The starting design was a 70-residue, three-helix minibinder modelled against a bacterial GDP-mannose pyrophosphatase.

Target: MAEQVPLAWQRVGVRHERDYKIFQTRTLDVTDPRNGAPYVRTVIHAPDWVNVVPVTVNDEVVLVRQFRFGTWSNTLEIPGGMLDAGEDALAAASRELEEETGYRPAKVTPLGVSNPNPAIFDNRLHTFLAEGCVRVHDGRPDASEDLQVVVVPRQELRALVTRGEITHSLVLAALLFESWR

Starting binder: REEFYEQLEQIKEQVLELVRENLEGEEREEAIDDVEALLEAFYPIIDQAPNPFEAQQSVGTFGELASQLV

Predicted starting complex, target first:
């Protein structure tokens, strides 16, 4: 039999939007391509995000630890954030790295692009490698952020992953991009 | 599905505590309204999930997004 692929659903309109400044909820009117039936779906519209794997001049990786309400726990992650309006993704990666950690890179190169949550988000995550990082200040995290900078030898990353100390899927994807580049 | 709704409510209450502790005045009132409205948007997101695994992932997503409103 011929291979069947899912048909694309038709988006016929946006019925309801609410703007939370850094993202929007949207209620979409869609049509099932199989039978023409109308359905409603709720999704999140958000700007693209960036994250960065920062490697210091001493071959260390700069991580951040912060509390995440979804899992109600502290998680060990890499620096990241969202693009500002009109901002280039590479510039955003450098900016977020310095803002959160105080590290400034010598060289930033792209590693890959992923979808944070294609089930309900429409945005992309741009992942970068930042090399030759040196600390130029202590960081200036947002007043509402409680974030700890954690620096580890690069060779310890594998152990952190295999011991389950790094569990955020988007962080794991970034480390995969870096290791397979 | 009722299990996931209860988790959403629990997370909402925890975030609202942080809002009350960290924000004041009009900013606090706006954040409370936003967290409550976001919760309401997540009920249909839970309902449209094709399986419990995606529903559970959406509970985590709610917590993450709601915390950004603080």
């Amino acid at each position: 039999m011929a291979e069947q692929v899912p048909l694309a659903w038709q988006r016929v309109g946006v019925r309801h939007e609410r703007d939370y400044k850094i993202f929007q909820t949207r209620t979409l009117d869609v049509t099932d391509p199989r039978n023409g039936a109308p359905y409603v779906r709720t999704v999140i519209h958000a700007p693209d995000w960036v994250n960065v794997v920062p490697v210091t001049v001493n071959d260390e990786v700069v991580l951040v630890r912060q509390f995440r309400f979804g899992t109600w726990s502290n998680t060990l992650e890499i620096p990241g954030g969202m693009l500002d309006a009109g901002e280039d993704a590479l510039a955003a990666a450098s900016r977020e790295l310095e803002e959160e950690t105080g590290y400034r890179p010598a060289k930033v190169t792209p590693l890959g692009v992923s979808n944070p949550n294609p089930a309900i988000f429409d945005n992309r995550l741009h992942t970068f490698l930042a090399e030759g990082c040196v600390r130029v200040h202590d960081g200036r995290p947002d007043a509402s952020e409680d974030l700890q900078v954690v620096v580890v030898p690069r060779q310890e990353l594998r152990a952190l992953v295999t011991r389950g100390e790094i569990t955020h899927s988007l962080v794991l994807a970034a480390l995969l991009f870096e290791s397979w580049r | 599905r009722e299990e996931f709704y209860e988790q959403l409510e629990q997370i909402k209450e925890q975030v609202l505590e942080l809002v009350r502790e960290n924000l004041e005045g009009e900013e606090r009132e706006e954040a409370i309204d936003d967290v409550e409205a976001l919760l309401e948007a997540f009920y249909p997101i839970i309902d449209q999930a094709p399986n419990p695994f995606e529903a559970q992932q959406s509970v985590g997503t709610f917590g993450e997004l709601a915390s950004q409103l603080v």

Helix 2 ran from target Arg18, Tyr20 and Lys21 across to Thr42 and Ile120. Helix 3 covered target Phe23, Ile44 and Phe121, while helix 1 leaned on target Phe69 and Trp72. All structures and binding outcomes here were computed, with no experiment behind them. The baseline means the best design so far, initially this one.

## Mutant 1: Ile45

With asparagine in place of Ile45 on helix 2, predicted affinity held steady. Isoleucine had rested on target Thr42 and Ile120. Asparagine gave up Ile120 but hydrogen-bonded to the Thr42 backbone, while binder Gln48 lost its own bond there and other neighbours gained contacts. These trades apparently cancelled, and isoleucine stayed.

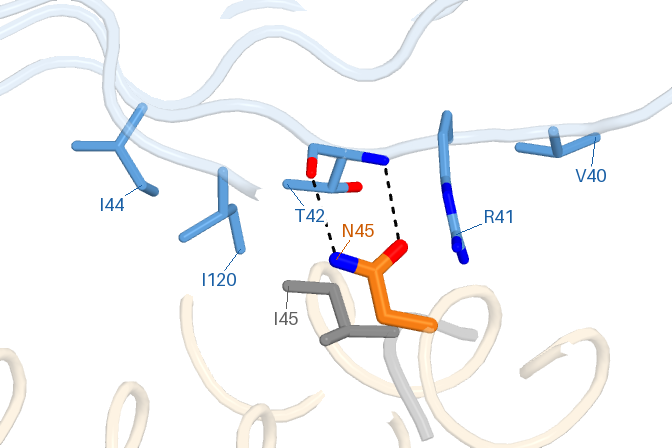
Asparagine (orange) in place of Ile45 (gray), with target residues including Thr42 and Ile120 in blue. Only one of the repeated predictions is pictured each time, with dashes for its possible hydrogen bonds; the discussion ignores those that don't recur across predictions.

## Mutant 2: Glu30, Phe42, Leu69

With arginine in place of Glu30, tyrosine in place of Phe42 and phenylalanine in place of Leu69, modelled binding trailed the baseline's. On helix 2, Glu30's salt bridge to target Lys21 gave way to a positive charge near Lys21 and Arg18. Both new rings packed, though binder Leu65 lost target Ile44. Repulsion was a plausible cause, but was not isolated.

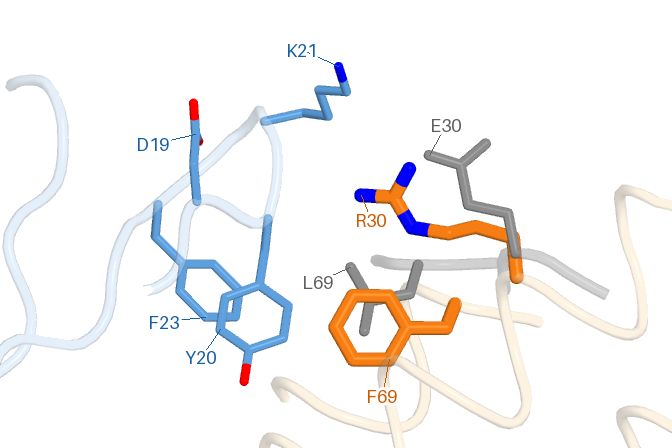
Phenylalanine in place of Leu69 and arginine in place of Glu30, near target Tyr20, Lys21 and Phe23.

## Mutant 3: Leu38

Glutamate in place of Leu38 probably made a far weaker binder than the baseline. This helix 2 leucine had nestled against target Tyr20 and Phe23, with a backbone hydrogen bond to Tyr20. The mutant could not be placed reliably, perhaps because burying a charge against those rings is costly.

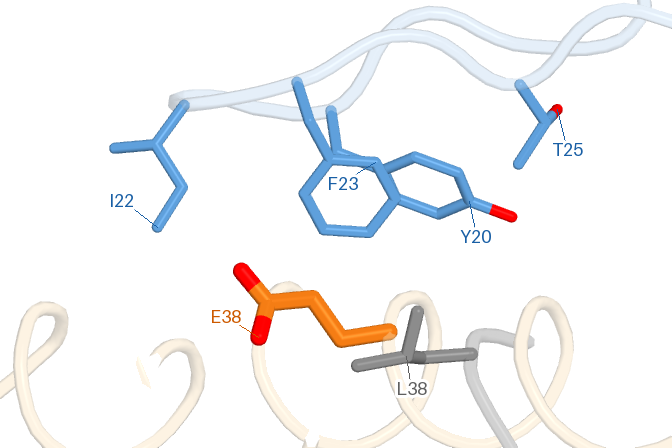
Glutamate in place of Leu38, beside target Tyr20 and Phe23.

## Mutant 4: Leu18

With arginine in place of Leu18 on helix 1, computed affinity hardly moved. Both residues lay against target Phe69, arginine's long aliphatic stem presumably standing in for leucine. The baseline was unchanged.

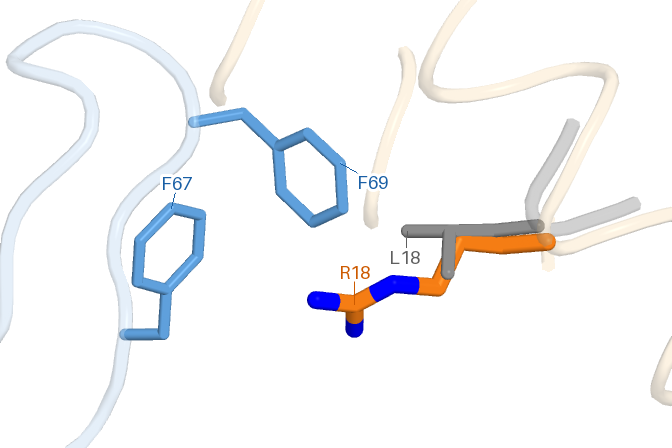
Arginine in place of Leu18, near target Phe67 and Phe69.

## Mutant 5: Leu38, Ser58, Glu64

With glutamine in place of Leu38, asparagine in place of Ser58 and proline in place of Glu64, predicted binding fell far behind the baseline's. No dependable pose emerged. Ser58 had only grazed target Ile120, so the likelier problems were a polar group at 38 and the proline, which removed a salt bridge to target Arg68 and could distort helix 3.

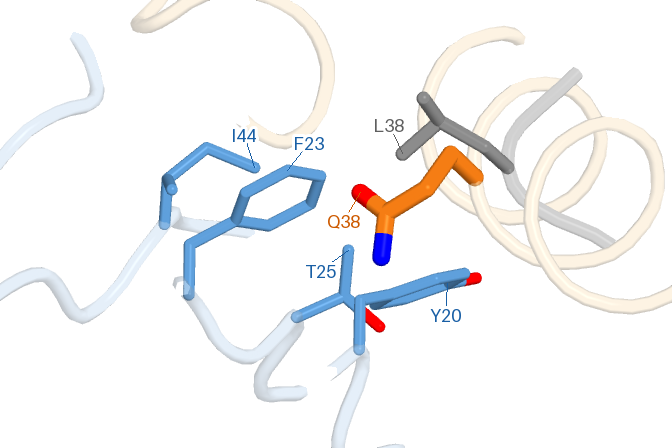
Glutamine in place of Leu38, overlaid on the earlier design's pose, near target Tyr20 and Phe23.

## Mutant 6: Ile11, Ile45, Glu64

Leucine in place of Ile11, lysine in place of Ile45 and glutamine in place of Glu64 were expected to give a much weaker binder. Its position was uncertain. Ile11 on helix 1 had scarcely reached target Phe69. A charge beside target Ile120, or the lost pairing with target Arg68, might have mattered more.

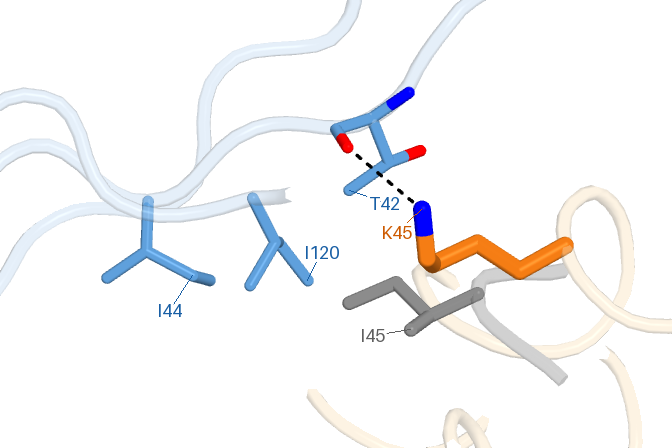
Lysine in place of Ile45, near target Thr42, Ile44 and Ile120.

## Mutant 7: Leu38

With only glutamine in place of Leu38, predicted affinity dropped sharply. Again there was no convincing pose, so this mutation alone could account for mutant 5. Since a neutral amide fared as badly as glutamate, target Tyr20 and Phe23 seemed to need a hydrophobic partner.

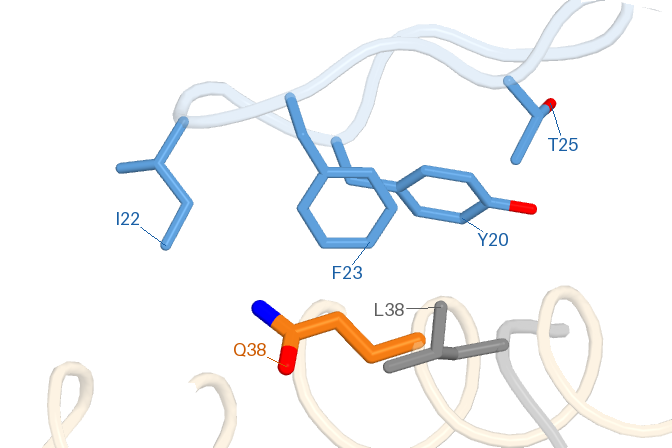
Glutamine in place of Leu38, with target Tyr20, Ile22, Phe23 and Thr25.

## Mutant 8: Val15, Glu64, Leu65

With glutamine in place of Val15, asparagine in place of Glu64 and phenylalanine in place of Leu65, modelled binding lagged far behind the baseline's. Val15 had touched target Phe69, and Leu65 on helix 3 had fitted among target Phe23, Ile44 and Phe121. Added polarity, crowding or the missing salt bridge could each explain why no clear pose formed.

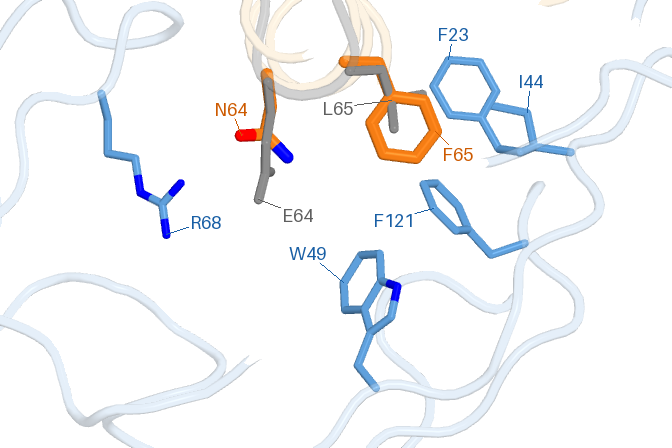
Phenylalanine in place of Leu65 and asparagine in place of Glu64, near target Phe23, Arg68 and Phe121.

## Mutant 9: Val15, Ala41, Glu54

Leucine in place of Val15, isoleucine in place of Ala41 and threonine in place of Glu54 probably gave a far weaker binder. Ala41 on helix 2 had sat against target Thr25, where a branched side chain might not fit. Without a trustworthy pose, the changes facing target Phe69 and Ala119 could not be excluded.

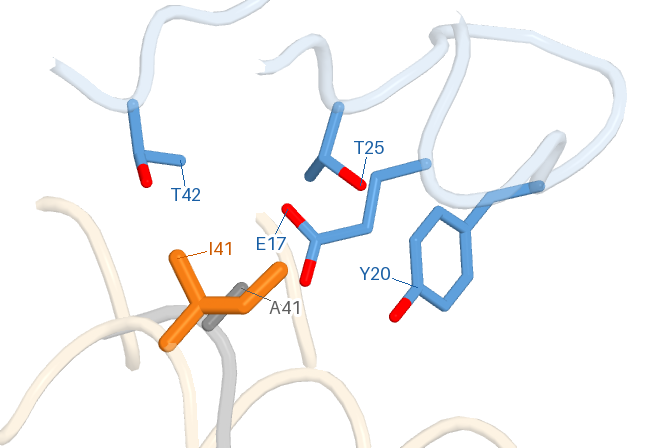
Isoleucine in place of Ala41, near target Thr25 and Thr42.

## Mutant 10: Pro44

With arginine in place of Pro44 on helix 2, predicted affinity rose. Proline had merely brushed target Thr42. Arginine hydrogen-bonded to it and formed a salt bridge with target Glu17. Nearby, binder Phe42 gained target Ile120, while binder Ala41 eased off target Thr25. The new polar contacts likely helped, as might removing a proline from a helix. This became the baseline.

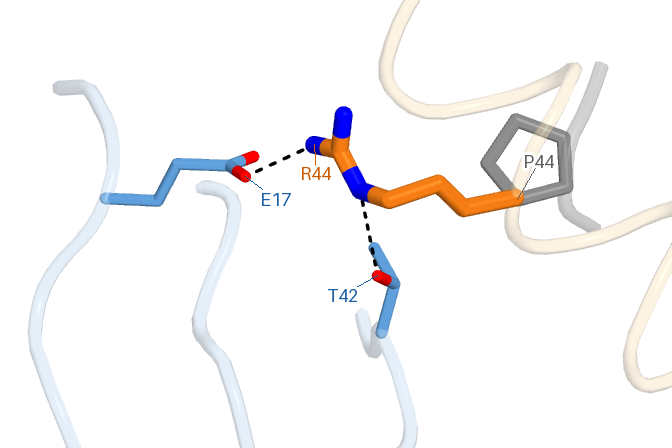
Arginine in place of Pro44, with target Glu17 and Thr42.

## Mutant 11: Arg44

With glutamine in place of Arg44, computed binding trailed the new baseline's. The bridge to target Glu17 vanished, and only a faint touch on Thr42 remained. Glutamine also suits helices, which suggested that arginine's charge and reach mattered beyond replacing proline. Arginine stayed.

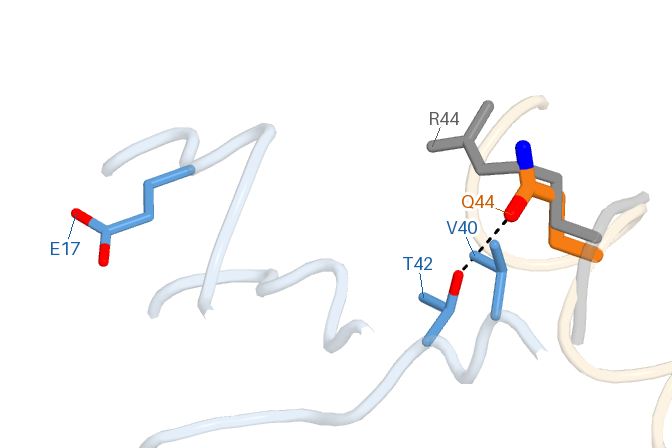
Glutamine in place of Arg44, near target Glu17 and Thr42.

## Mutant 12: Asp34, Glu64, Ser67

Asparagine in place of both Asp34 and Glu64, with glycine in place of Ser67, probably made a stronger binder than the baseline. On helix 2, Asn34 turned a salt bridge with target Arg18 into a hydrogen bond and stayed against Tyr20. On helix 3, Glu64 had already lost its bridge in the baseline, and positions 64 and 67 only skimmed the target before and after. The contacts did not explain the gain, but all three mutations were carried forward.

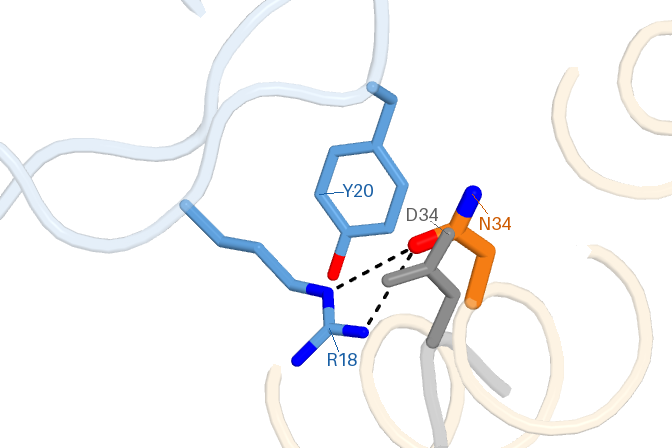
Asparagine in place of Asp34, beside target Arg18 and Tyr20.

## Mutant 13: Gln14

With arginine in place of Gln14 on helix 1, expected affinity stayed level. Either side chain lay on target Trp72, and the charge brought no new contact. The mutation was not adopted.

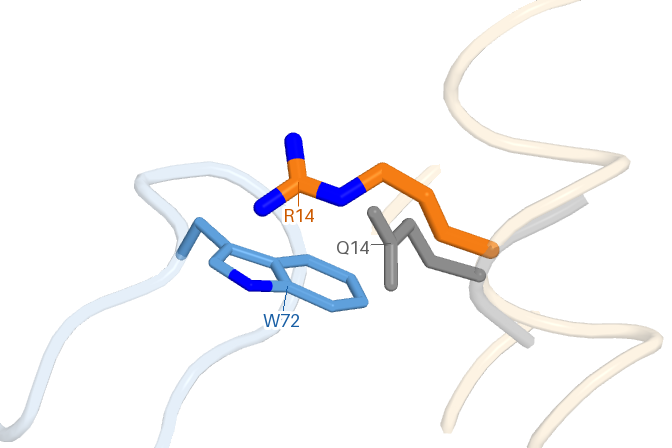
Arginine in place of Gln14, beside target Trp72.

## Mutant 14: Ala41, Phe42, Ile45

With leucine in place of Ala41, lysine in place of Phe42 and methionine in place of Ile45, predicted binding fell far short of the baseline's. The complex had no reliable arrangement. This stretch of helix 2 had covered target Thr42, Ile44 and Ile120, a largely nonpolar patch that probably suited lysine poorly, though bulk at 41 was also suspect.

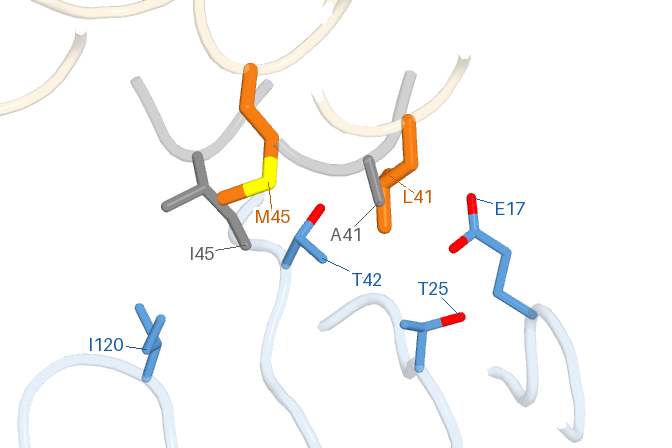
Leucine in place of Ala41 and methionine in place of Ile45, near target Thr25, Thr42 and Ile120.

## Mutant 15: Glu6, Gln14, Gln68

Alanine in place of Glu6, arginine in place of Gln14 and methionine in place of Gln68 probably gave a binder on par with the baseline. Position 6 made no lasting contact, and 14 remained on target Trp72. Met68 on helix 3 kept target Ile22 and added Met82, without evident benefit. The baseline stood.

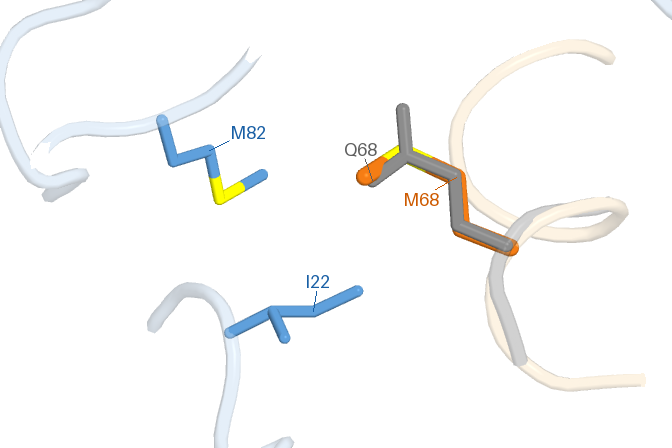
Methionine in place of Gln68, with target Ile22 and Met82.

## Mutant 16: Arg1, Ile11, Gln14

With asparagine in place of Arg1, leucine in place of Ile11 and arginine in place of Gln14, modelled affinity went up. Ile11 had lacked a steady contact, whereas Leu11 joined Arg14 against target Trp72. Binder Asn64 also gained a hydrogen bond to the backbone of target Phe69. Since Arg14 alone had been neutral and the terminal residue made no stable contact, leucine's packing was the likeliest contributor, though never isolated. All three entered the baseline.

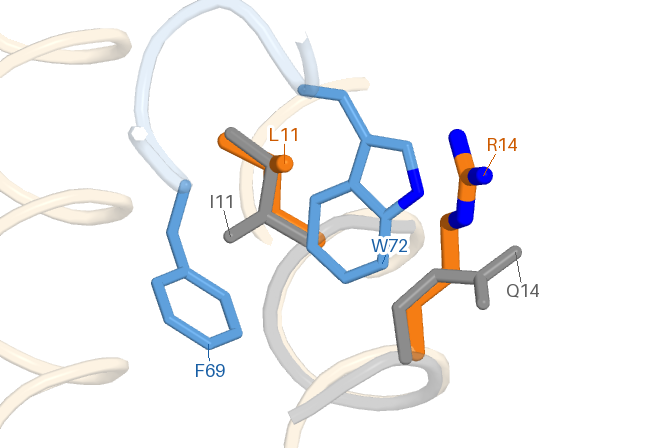
Arginine in place of Gln14 and leucine in place of Ile11, near target Phe69 and Trp72.

## Mutant 17: Ile45

With valine in place of Ile45, predicted binding resembled the baseline's. Valine still reached target Thr42 and Ile120, so isoleucine's extra carbon seemed dispensable. Isoleucine was retained.

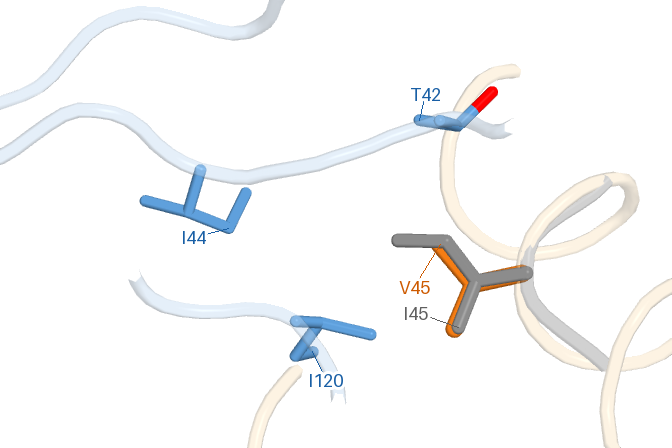
Valine in place of Ile45, near target Thr42 and Ile120.

## Mutant 18: Ala37, Leu65, Gly67

Arginine in place of Ala37, phenylalanine in place of Leu65 and alanine in place of Gly67 were predicted to give a far weaker binder. Phe65 added target Trp49, Ala67 settled on target Phe69, and binder Asp33 paired with target Arg18. However, binder Glu30 lost target Lys21, and binder Phe42 lost target Ile120. Arg37's like charge against target Arg18, or bulk at 65, may have shifted the fit.

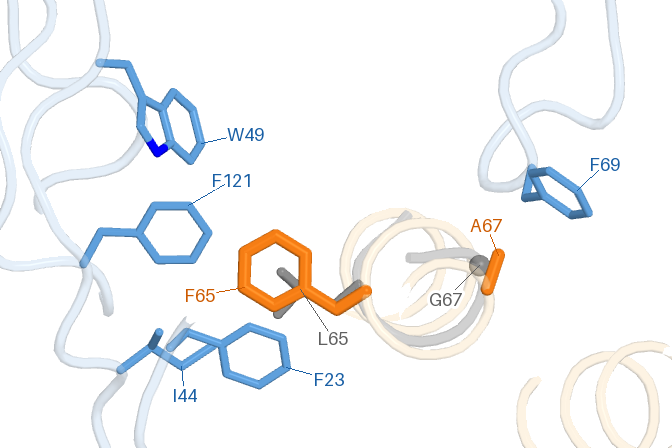
Phenylalanine in place of Leu65 and alanine in place of Gly67, near target Phe23, Trp49 and Phe69.

## The best design and its lessons

Mutant 16 was best overall, with a confidently modelled interface and far better predicted binding than the start. It carried Asn1, Leu11, Arg14, Asn34, Arg44, Asn64 and Gly67.

Final binder: NEEFYEQLEQLKERVLELVRENLEGEEREEAIDNVEALLEAFYRIIDQAPNPFEAQQSVGTFGNLAGQLV

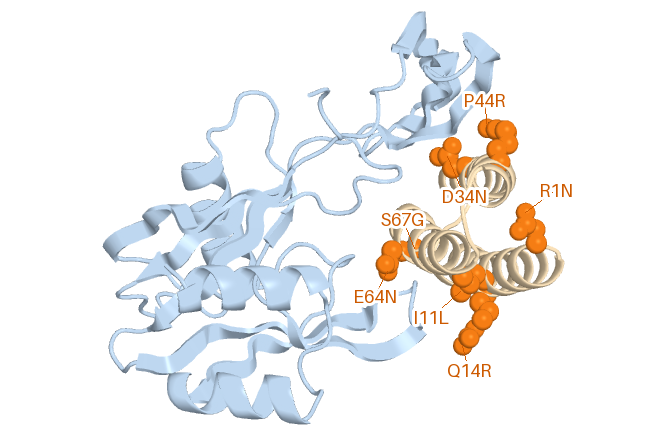
The final complex, with the target pale blue, the binder pale orange and side chains that differ from the start as orange spheres.

The predictions favored a hydrophobic centre: binder Leu38 and Leu69 on target Tyr20 and Phe23, binder Leu65 among target Phe23, Ile44 and Phe121, and binder Phe42 on target Ile44 and Ile120. Position 45 accepted isoleucine, valine or asparagine.

Around that centre, they most clearly favored arginine at 44, reaching target Glu17. Less direct evidence supported an acid at 30 for target Lys21, leucine at 11 for target Trp72, and asparagines at 34 and 64 for hydrogen bonds to target Arg18 and the backbone of Phe69 and Gly70.

Above all, they disfavored polar residues at 38. Judging only from combined mutations, they also argued against positive charge at 30, 37, 42 or 45, extra bulk at 41 or 65, and proline at 64.